Q: The target is phosphinothricin N-acetyltransferase, possibly one domain of it: MLGYVHAEVYESLYSKAGFNILALAVLPQAQGQGIGKCLLQGLEDEAKRRGYKFIRLNSADHRLGAHAFYEKVGYTCDKVQKRFIRIF

The starting antibody Fv is: VH: QVQLVQSGAEMKKPGSSVKVSCKASGGLSRHNQVDWVRQAPGQGLEWMGGIIPYIGFTKYAEKFQGRLTITADRATNTAYMELSSLRFEDTAIYYCARSSLIIVDDHYDGYWGQGTLVTVSS VL: DIVMTQSPLSLPVTPGEPASISCRSNQSVDLGDGTSLLNWYLQRPGQSPQVLIYFASNRYPGVPDRFSGSGSGTDFTLKISRVEAEDVGVYYCMQMVQIPLTFGPGTKVDIK

How does it sit?

A: All structures and binding effects here are computed, not measured. Numbering runs sequentially along each chain, heavy (HC) and light (LC). HC CDR3 pairs backbones with the target strand at Val5 and Ala7, while HC CDR1 and CDR2 meet the helix from Ile35 to Asp45. LC loops surround target Tyr4 and reach Gln29.

Q: The first trial changes HC Leu101 to Phe and HC Asp105 to Tyr. The leucine packs against target Met1, Gly3 and Leu39; the aspartate salt-bridges target Arg50. Is predicted binding stronger or weaker?

A: Far weaker, with no reliable pose. A ring may crowd the leucine's site, though either replacement could be responsible.

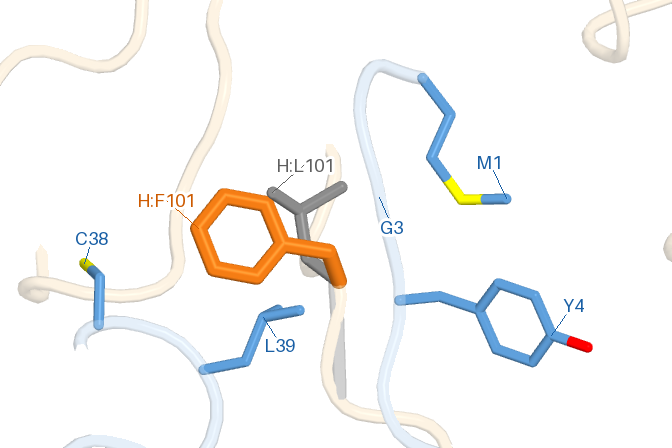
HC Leu101 to Phe near target Met1 and Leu39, with old side chains gray, new ones orange and target residues blue. In every panel, a dashed line is a polar contact in that particular model; a bond that most other predictions lack is treated as absent in the text.

Q: Is HC Ile52 to Val with LC Leu37 to Asp worth making for tighter binding? Ile52 contacts target Leu2 and Ile35; Leu37 grazes target Tyr4 and Leu27.

A: No, it is predicted to bind worse, and its placement is uncertain. Both replacements remove hydrophobic surface, which may matter.

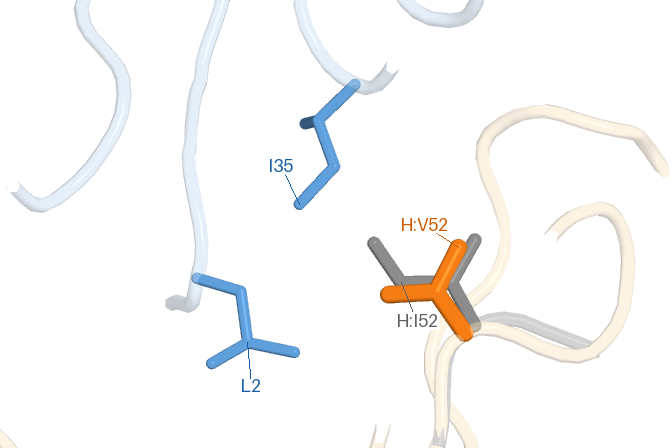
HC Ile52 to Val near target Leu2 and Ile35.

Q: Would HC Ile52 to Leu with HC Phe57 to Glu bind better or worse than the baseline? Both original residues touch target Leu2 and Ile35, and Phe57 also reaches Ala30 and Gln33.

A: Worse, by prediction, without a dependable pose. Glutamate plausibly suits this greasy patch poorly.

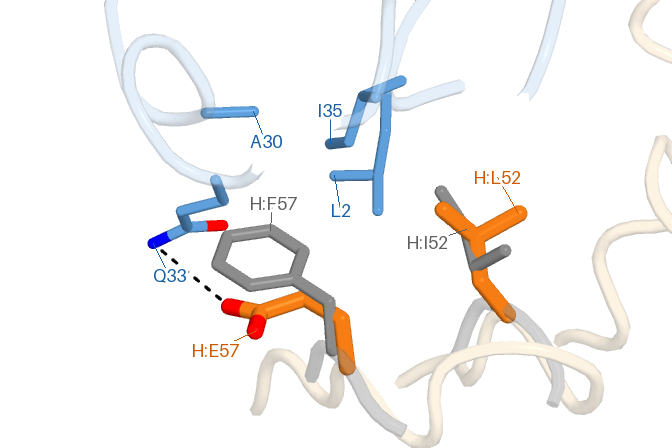
HC Ile52 to Leu and Phe57 to Glu near target Leu2, Gln33 and Ile35.

Q: Take HC Ile52 to Asp with HC Ile103 to Tyr. Ile103 rests on target His6 and makes the backbone bonds to Val5 and Ala7. Stronger or weaker?

A: Far weaker in the prediction, with no settled pose. Burying charge against target Leu2 and Ile35 is a likely cost.

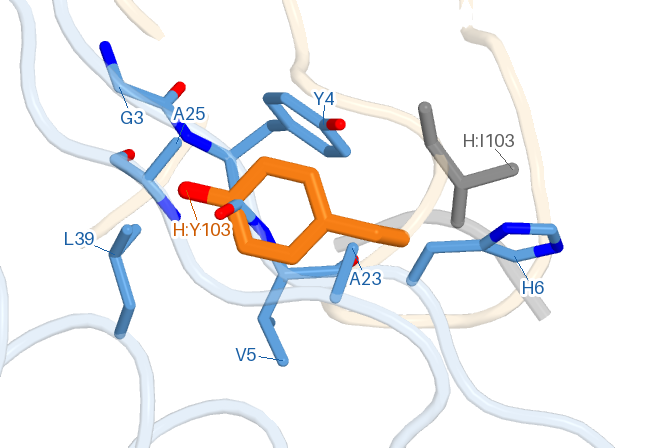
HC Ile103 to Tyr, overlaid on the baseline pose, near target Tyr4 and His6.

Q: LC Thr35 hydrogen-bonds target Tyr4, and LC Ile99 lies against target Leu2 and Gln29. Is Thr35 to Met with Ile99 to Tyr worth synthesizing?

A: No, expected binding is worse and the pose unclear. Methionine lacks threonine's hydroxyl, and tyrosine may be too bulky.

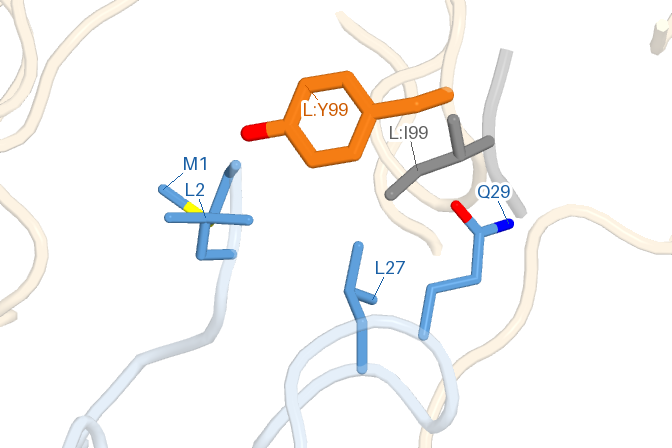
LC Ile99 to Tyr near target Leu2 and Gln29.

Q: How do HC Gln33 to Ile, Ile102 to Val and Asp106 to Ile compare with the baseline? Gln33 touches target Met1 and bonds to Leu2's backbone; Ile102 contacts target Val5, Gly42 and Leu43; Asp106 has no steady partner.

A: Far worse, as modelled, with no trustworthy pose. Isoleucine cannot supply glutamine's hydrogen bond, and valine may underfill its site.

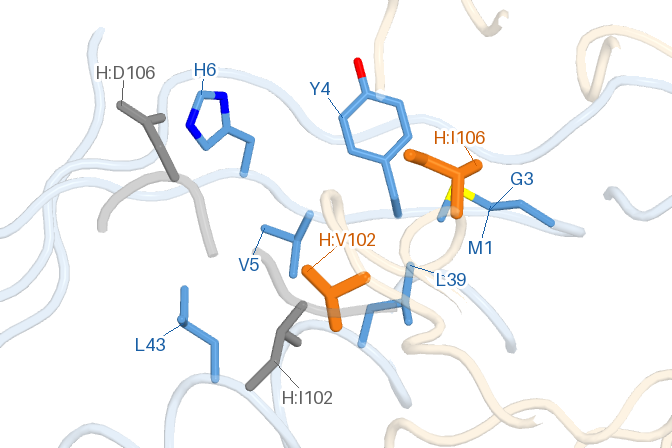
HC Ile102 to Val and Asp106 to Ile, overlaid on the baseline pose, near target Val5 and Leu43.

Q: HC Ile55 leans on target Ile35 and Cys38. Does Ile55 to Val with HC Gln33 to Ala strengthen or weaken binding?

A: It is predicted to weaken greatly, and the pose is unresolved. Both side chains shrink, and Gln33's bond is again a possible loss.

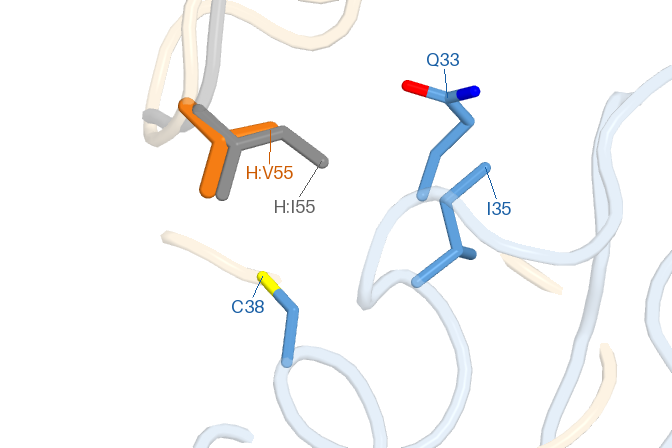
HC Ile55 to Val, overlaid on the baseline pose, near target Ile35 and Cys38.

Q: Is HC Ile55 to Ser with HC Leu101 to Met worth making? These positions cover target Cys38 and Leu39, respectively.

A: No, computed binding is far worse, with no reliable pose. Small, polar serine probably leaves the helix poorly covered; methionine's share is unknown.

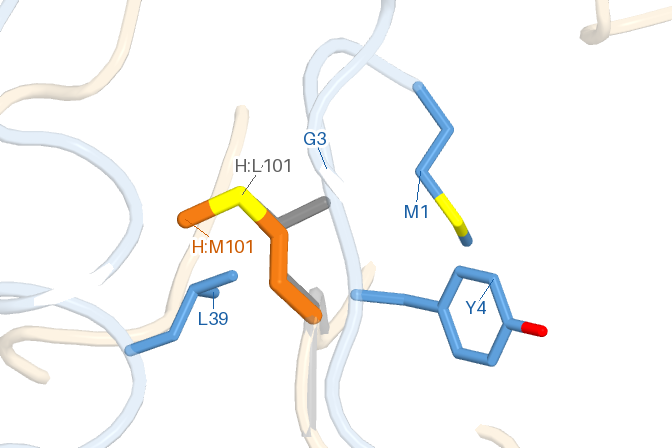
HC Leu101 to Met near target Met1 and Leu39.

Q: Would HC Asp105 to Thr with Asp106 to Leu bind better or worse? Of the two aspartates, only Asp105 has a partner, target Arg50.

A: Worse, the prediction says. Thr105 only brushes target Ala7, and Leu106 finds no steady contact. Some packing appears elsewhere, but the salt bridge goes, as do the bonds from LC Asp33 and Thr35 to target Tyr4. Those losses may add up.

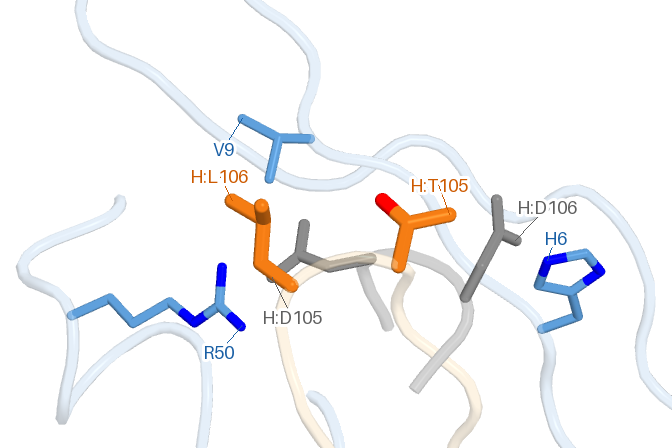
HC Asp105 to Thr and Asp106 to Leu near target His6, Val9 and Arg50.

Q: HC Lys59 touches target Leu2 and bonds to Gln29's backbone. Is Lys59 to Asn with HC Ile52 to Val stronger or weaker?

A: Far weaker by prediction, with uncertain placement. Asparagine may lack the reach, compounding thinner packing at position 52.

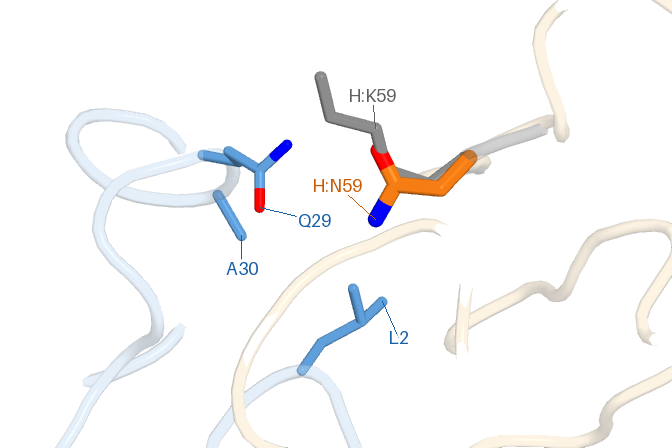
HC Lys59 to Asn, overlaid on the baseline pose, near target Leu2 and Gln29.

Q: Is HC Ser100 to Gly with Ile102 to Phe worth synthesizing? Ser100 skims target Met1; Ile102 sits between the target's strand and helix.

A: No, expected binding is far worse, with no dependable pose. The ring may not fit, and glycine may loosen the loop.

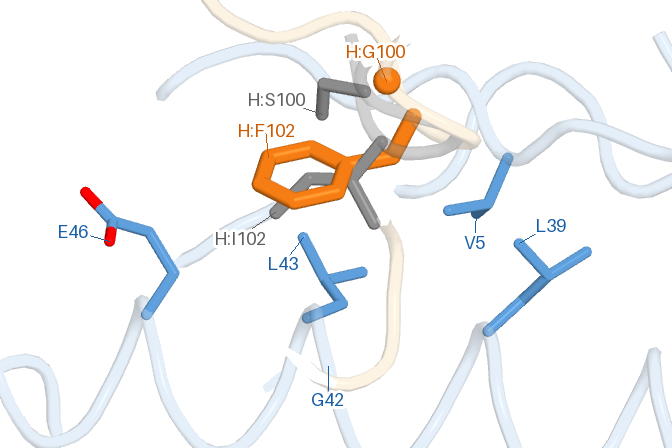
HC Ser100 to Gly and Ile102 to Phe near target Val5, Gly42 and Leu43.

Q: Would HC Asp105 to His with LC Gly32 to Ser bind better or worse? Asp105 pairs with target Arg50, while Gly32 has no steady contact.

A: Better, as predicted, and this becomes the baseline. Neither new residue holds a steady contact, so the salt bridge appears dispensable. HC Tyr54 gains packing on target Cys38 and HC Phe57 on Gln29, while hydrogen bonds to target Gln29 and Tyr4 disappear. The contacts do not explain the gain.

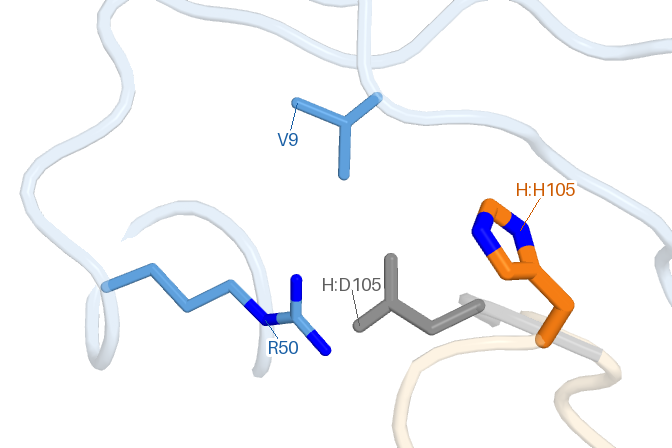
HC Asp105 to His near target Val9 and Arg50.

Q: Here HC Val104 contacts target Ala7 and Phe19, and LC Asp33 bonds to target His6. Is Val104 to Ile with Asp33 to Asn stronger or weaker?

A: Neither; predicted binding is comparable, so the baseline stays. Ile104 keeps only Phe19, and Asn33 rests against target His6 and Leu22, apparently an even trade.

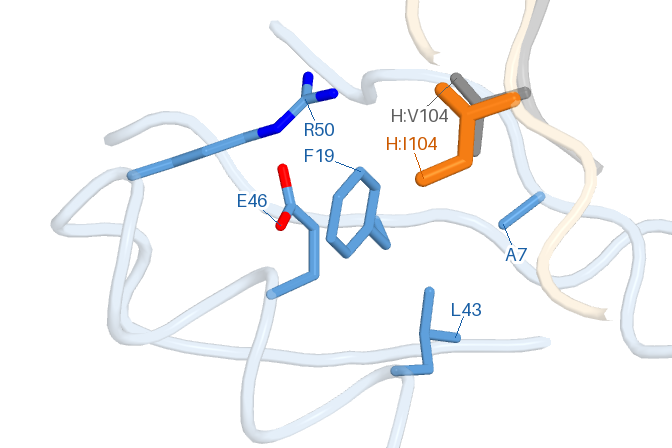
HC Val104 to Ile near target Ala7 and Phe19.

Q: Is HC Val104 to Ile worth making with HC His31 to Ile? His31 lies against target Gly42.

A: No, it is predicted to bind worse. Ile31 still touches only Gly42, Ile104 only Phe19, and HC Phe57 loses target Gln29. The isoleucines seem to find nothing new.

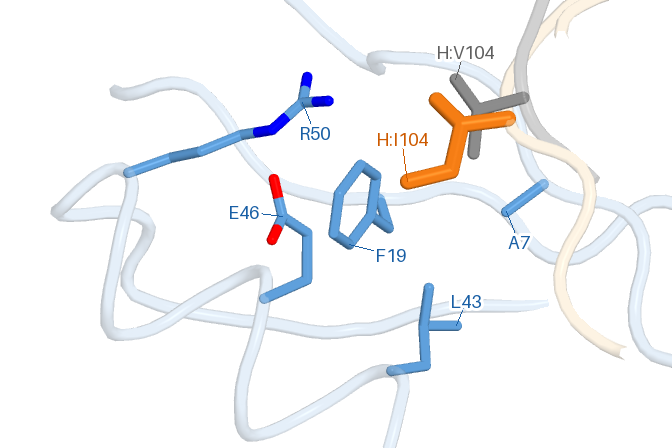
HC Val104 to Ile near target Phe19 and Leu43.

Q: How do HC His31 to Ile, Asn32 to Tyr and Phe57 to Val compare with the baseline? His31 meets target Gly42, Asn32 has no steady partner, and Phe57 spans target Leu2, Gln29, Ala30, Gln33 and Ile35.

A: Predicted binding is better, and all three carry forward. The pose shifts: Ile31 now covers target Cys38, Leu39 and Gly42, Val57 keeps only Gln33, and Tyr32 has no steady contact. HC Lys59 regains its bond to target Gln29, while HC Arg30 leaves Cys38 and Gln41. The shift may let Ile31 fit the helix, though no replacement earns sole credit.

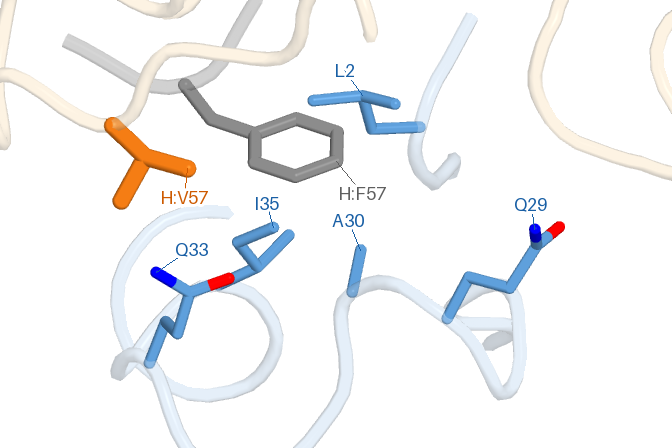
HC Phe57 to Val near target Leu2, Gln33 and Ile35.

Q: Consider HC Ile31 to Asp, HC Ile103 to Phe and LC Gln98 to Leu. Ile31 covers that helix patch, Ile103 rests on target His6, and Gln98 grazes target Gln29. Stronger or weaker?

A: Far weaker, as computed. Phe103 keeps the backbone pairing and adds target Met1 and Tyr4, and Leu98 packs against Gln29. But Asp31 hardly reaches the helix, and HC Ile102 loses target Leu39. Charge on that nonpolar patch probably outweighs the additions.

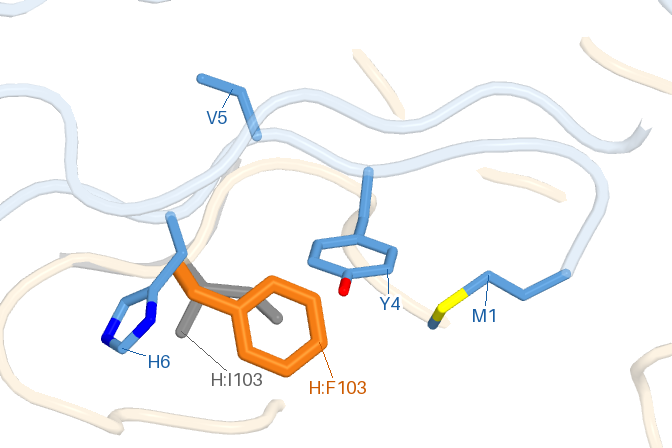
HC Ile103 to Phe near target Met1, Tyr4 and His6.

Q: Are HC Leu101 to Tyr, LC Asp33 to Asn and LC Ile99 to Val worth making together? Leu101 contacts target Met1 and Leu39, Asp33 brushes target Tyr4 and Ala23, and Ile99 packs against target Leu2 and Gln29.

A: No, predicted binding is far worse. Asn33 and LC Thr35 bond to target Tyr4, but Tyr101 trades Leu39 for Tyr4, Val99 keeps only its backbone bond, and HC Lys59 loses target Gln29. Lost hydrophobic packing is a likely cause.

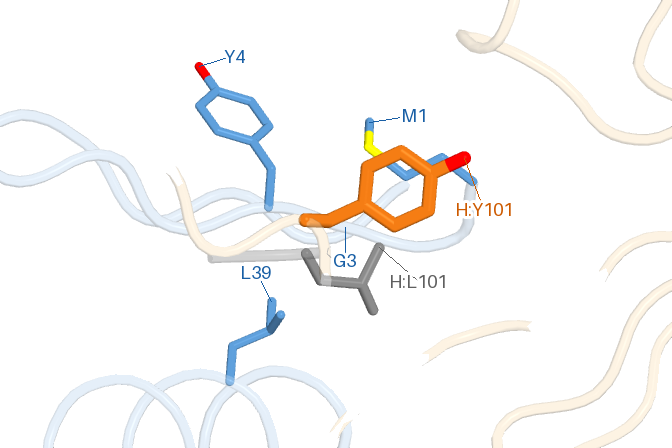
HC Leu101 to Tyr near target Tyr4 and Leu39.

Q: On this baseline, would HC Val104 to Ile with LC Asp33 to Asn bind better or worse? Val104 touches target Phe19; Asp33 skims target Tyr4 and Ala23.

A: Better, by prediction, and both are kept. Ile104 reaches target Phe19, Glu46 and Arg50, while Asn33 and LC Thr35 both bond to Tyr4. This pair made no difference earlier, so the shifted pose probably brings these partners within reach.

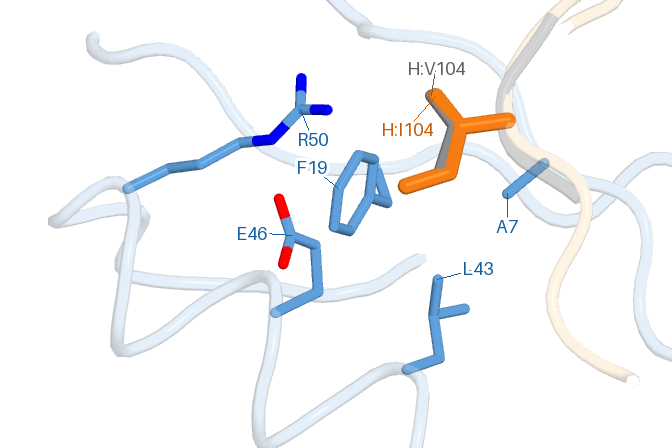
HC Val104 to Ile near target Phe19, Glu46 and Arg50.

Q: Which design is best overall?

A: That last one, predicted to bind far better than the start, with a confidently modelled interface: VH: QVQLVQSGAEMKKPGSSVKVSCKASGGLSRIYQVDWVRQAPGQGLEWMGGIIPYIGVTKYAEKFQGRLTITADRATNTAYMELSSLRFEDTAIYYCARSSLIIIHDHYDGYWGQGTLVTVSS VL: DIVMTQSPLSLPVTPGEPASISCRSNQSVDLSNGTSLLNWYLQRPGQSPQVLIYFASNRYPGVPDRFSGSGSGTDFTLKISRVEAEDVGVYYCMQMVQIPLTFGPGTKVDIK

It carries HC Ile31, Tyr32, Val57, Ile104 and His105, plus LC Ser32 and Asn33. In this model, His105 extends the backbone pairing at target Ala7 and contacts His6, Glu8 and Val9.

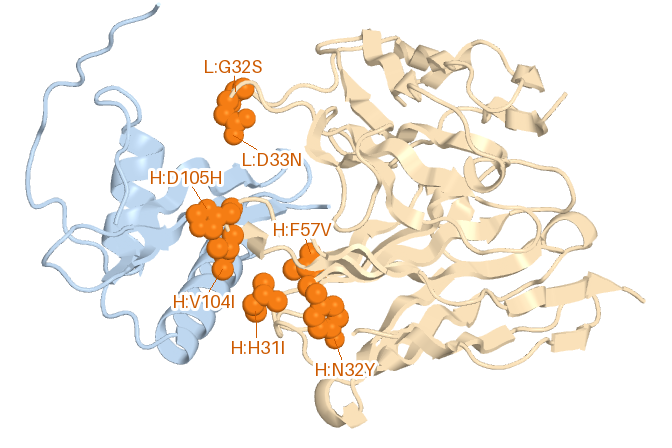
The final complex, with target pale blue, binder pale orange and changed side chains as orange spheres.

Q: What does this target want from a binder?

A: The predictions favor an HC CDR3 paired with the target strand at Val5 and Ala7, with aliphatic side chains at HC 101 to 104. HC Ile31, Ile52 and Ile55 cover the target's hydrophobic helix face, and LC Ile99 covers Leu2. Polar partners belong at HC Gln33 for target Leu2's backbone, HC Lys59 for Gln29's backbone, and LC Asn33 and Thr35 for Tyr4. HC Arg30 keeps its salt bridge to target Asp45, whereas the one to Arg50 is expendable.

They disfavor aromatic rings at HC 101 to 103, acids on the hydrophobic patches, and shorter side chains at HC 52 and 55. Since replacements always come in groups, these preferences are inferences, and some depend on the pose.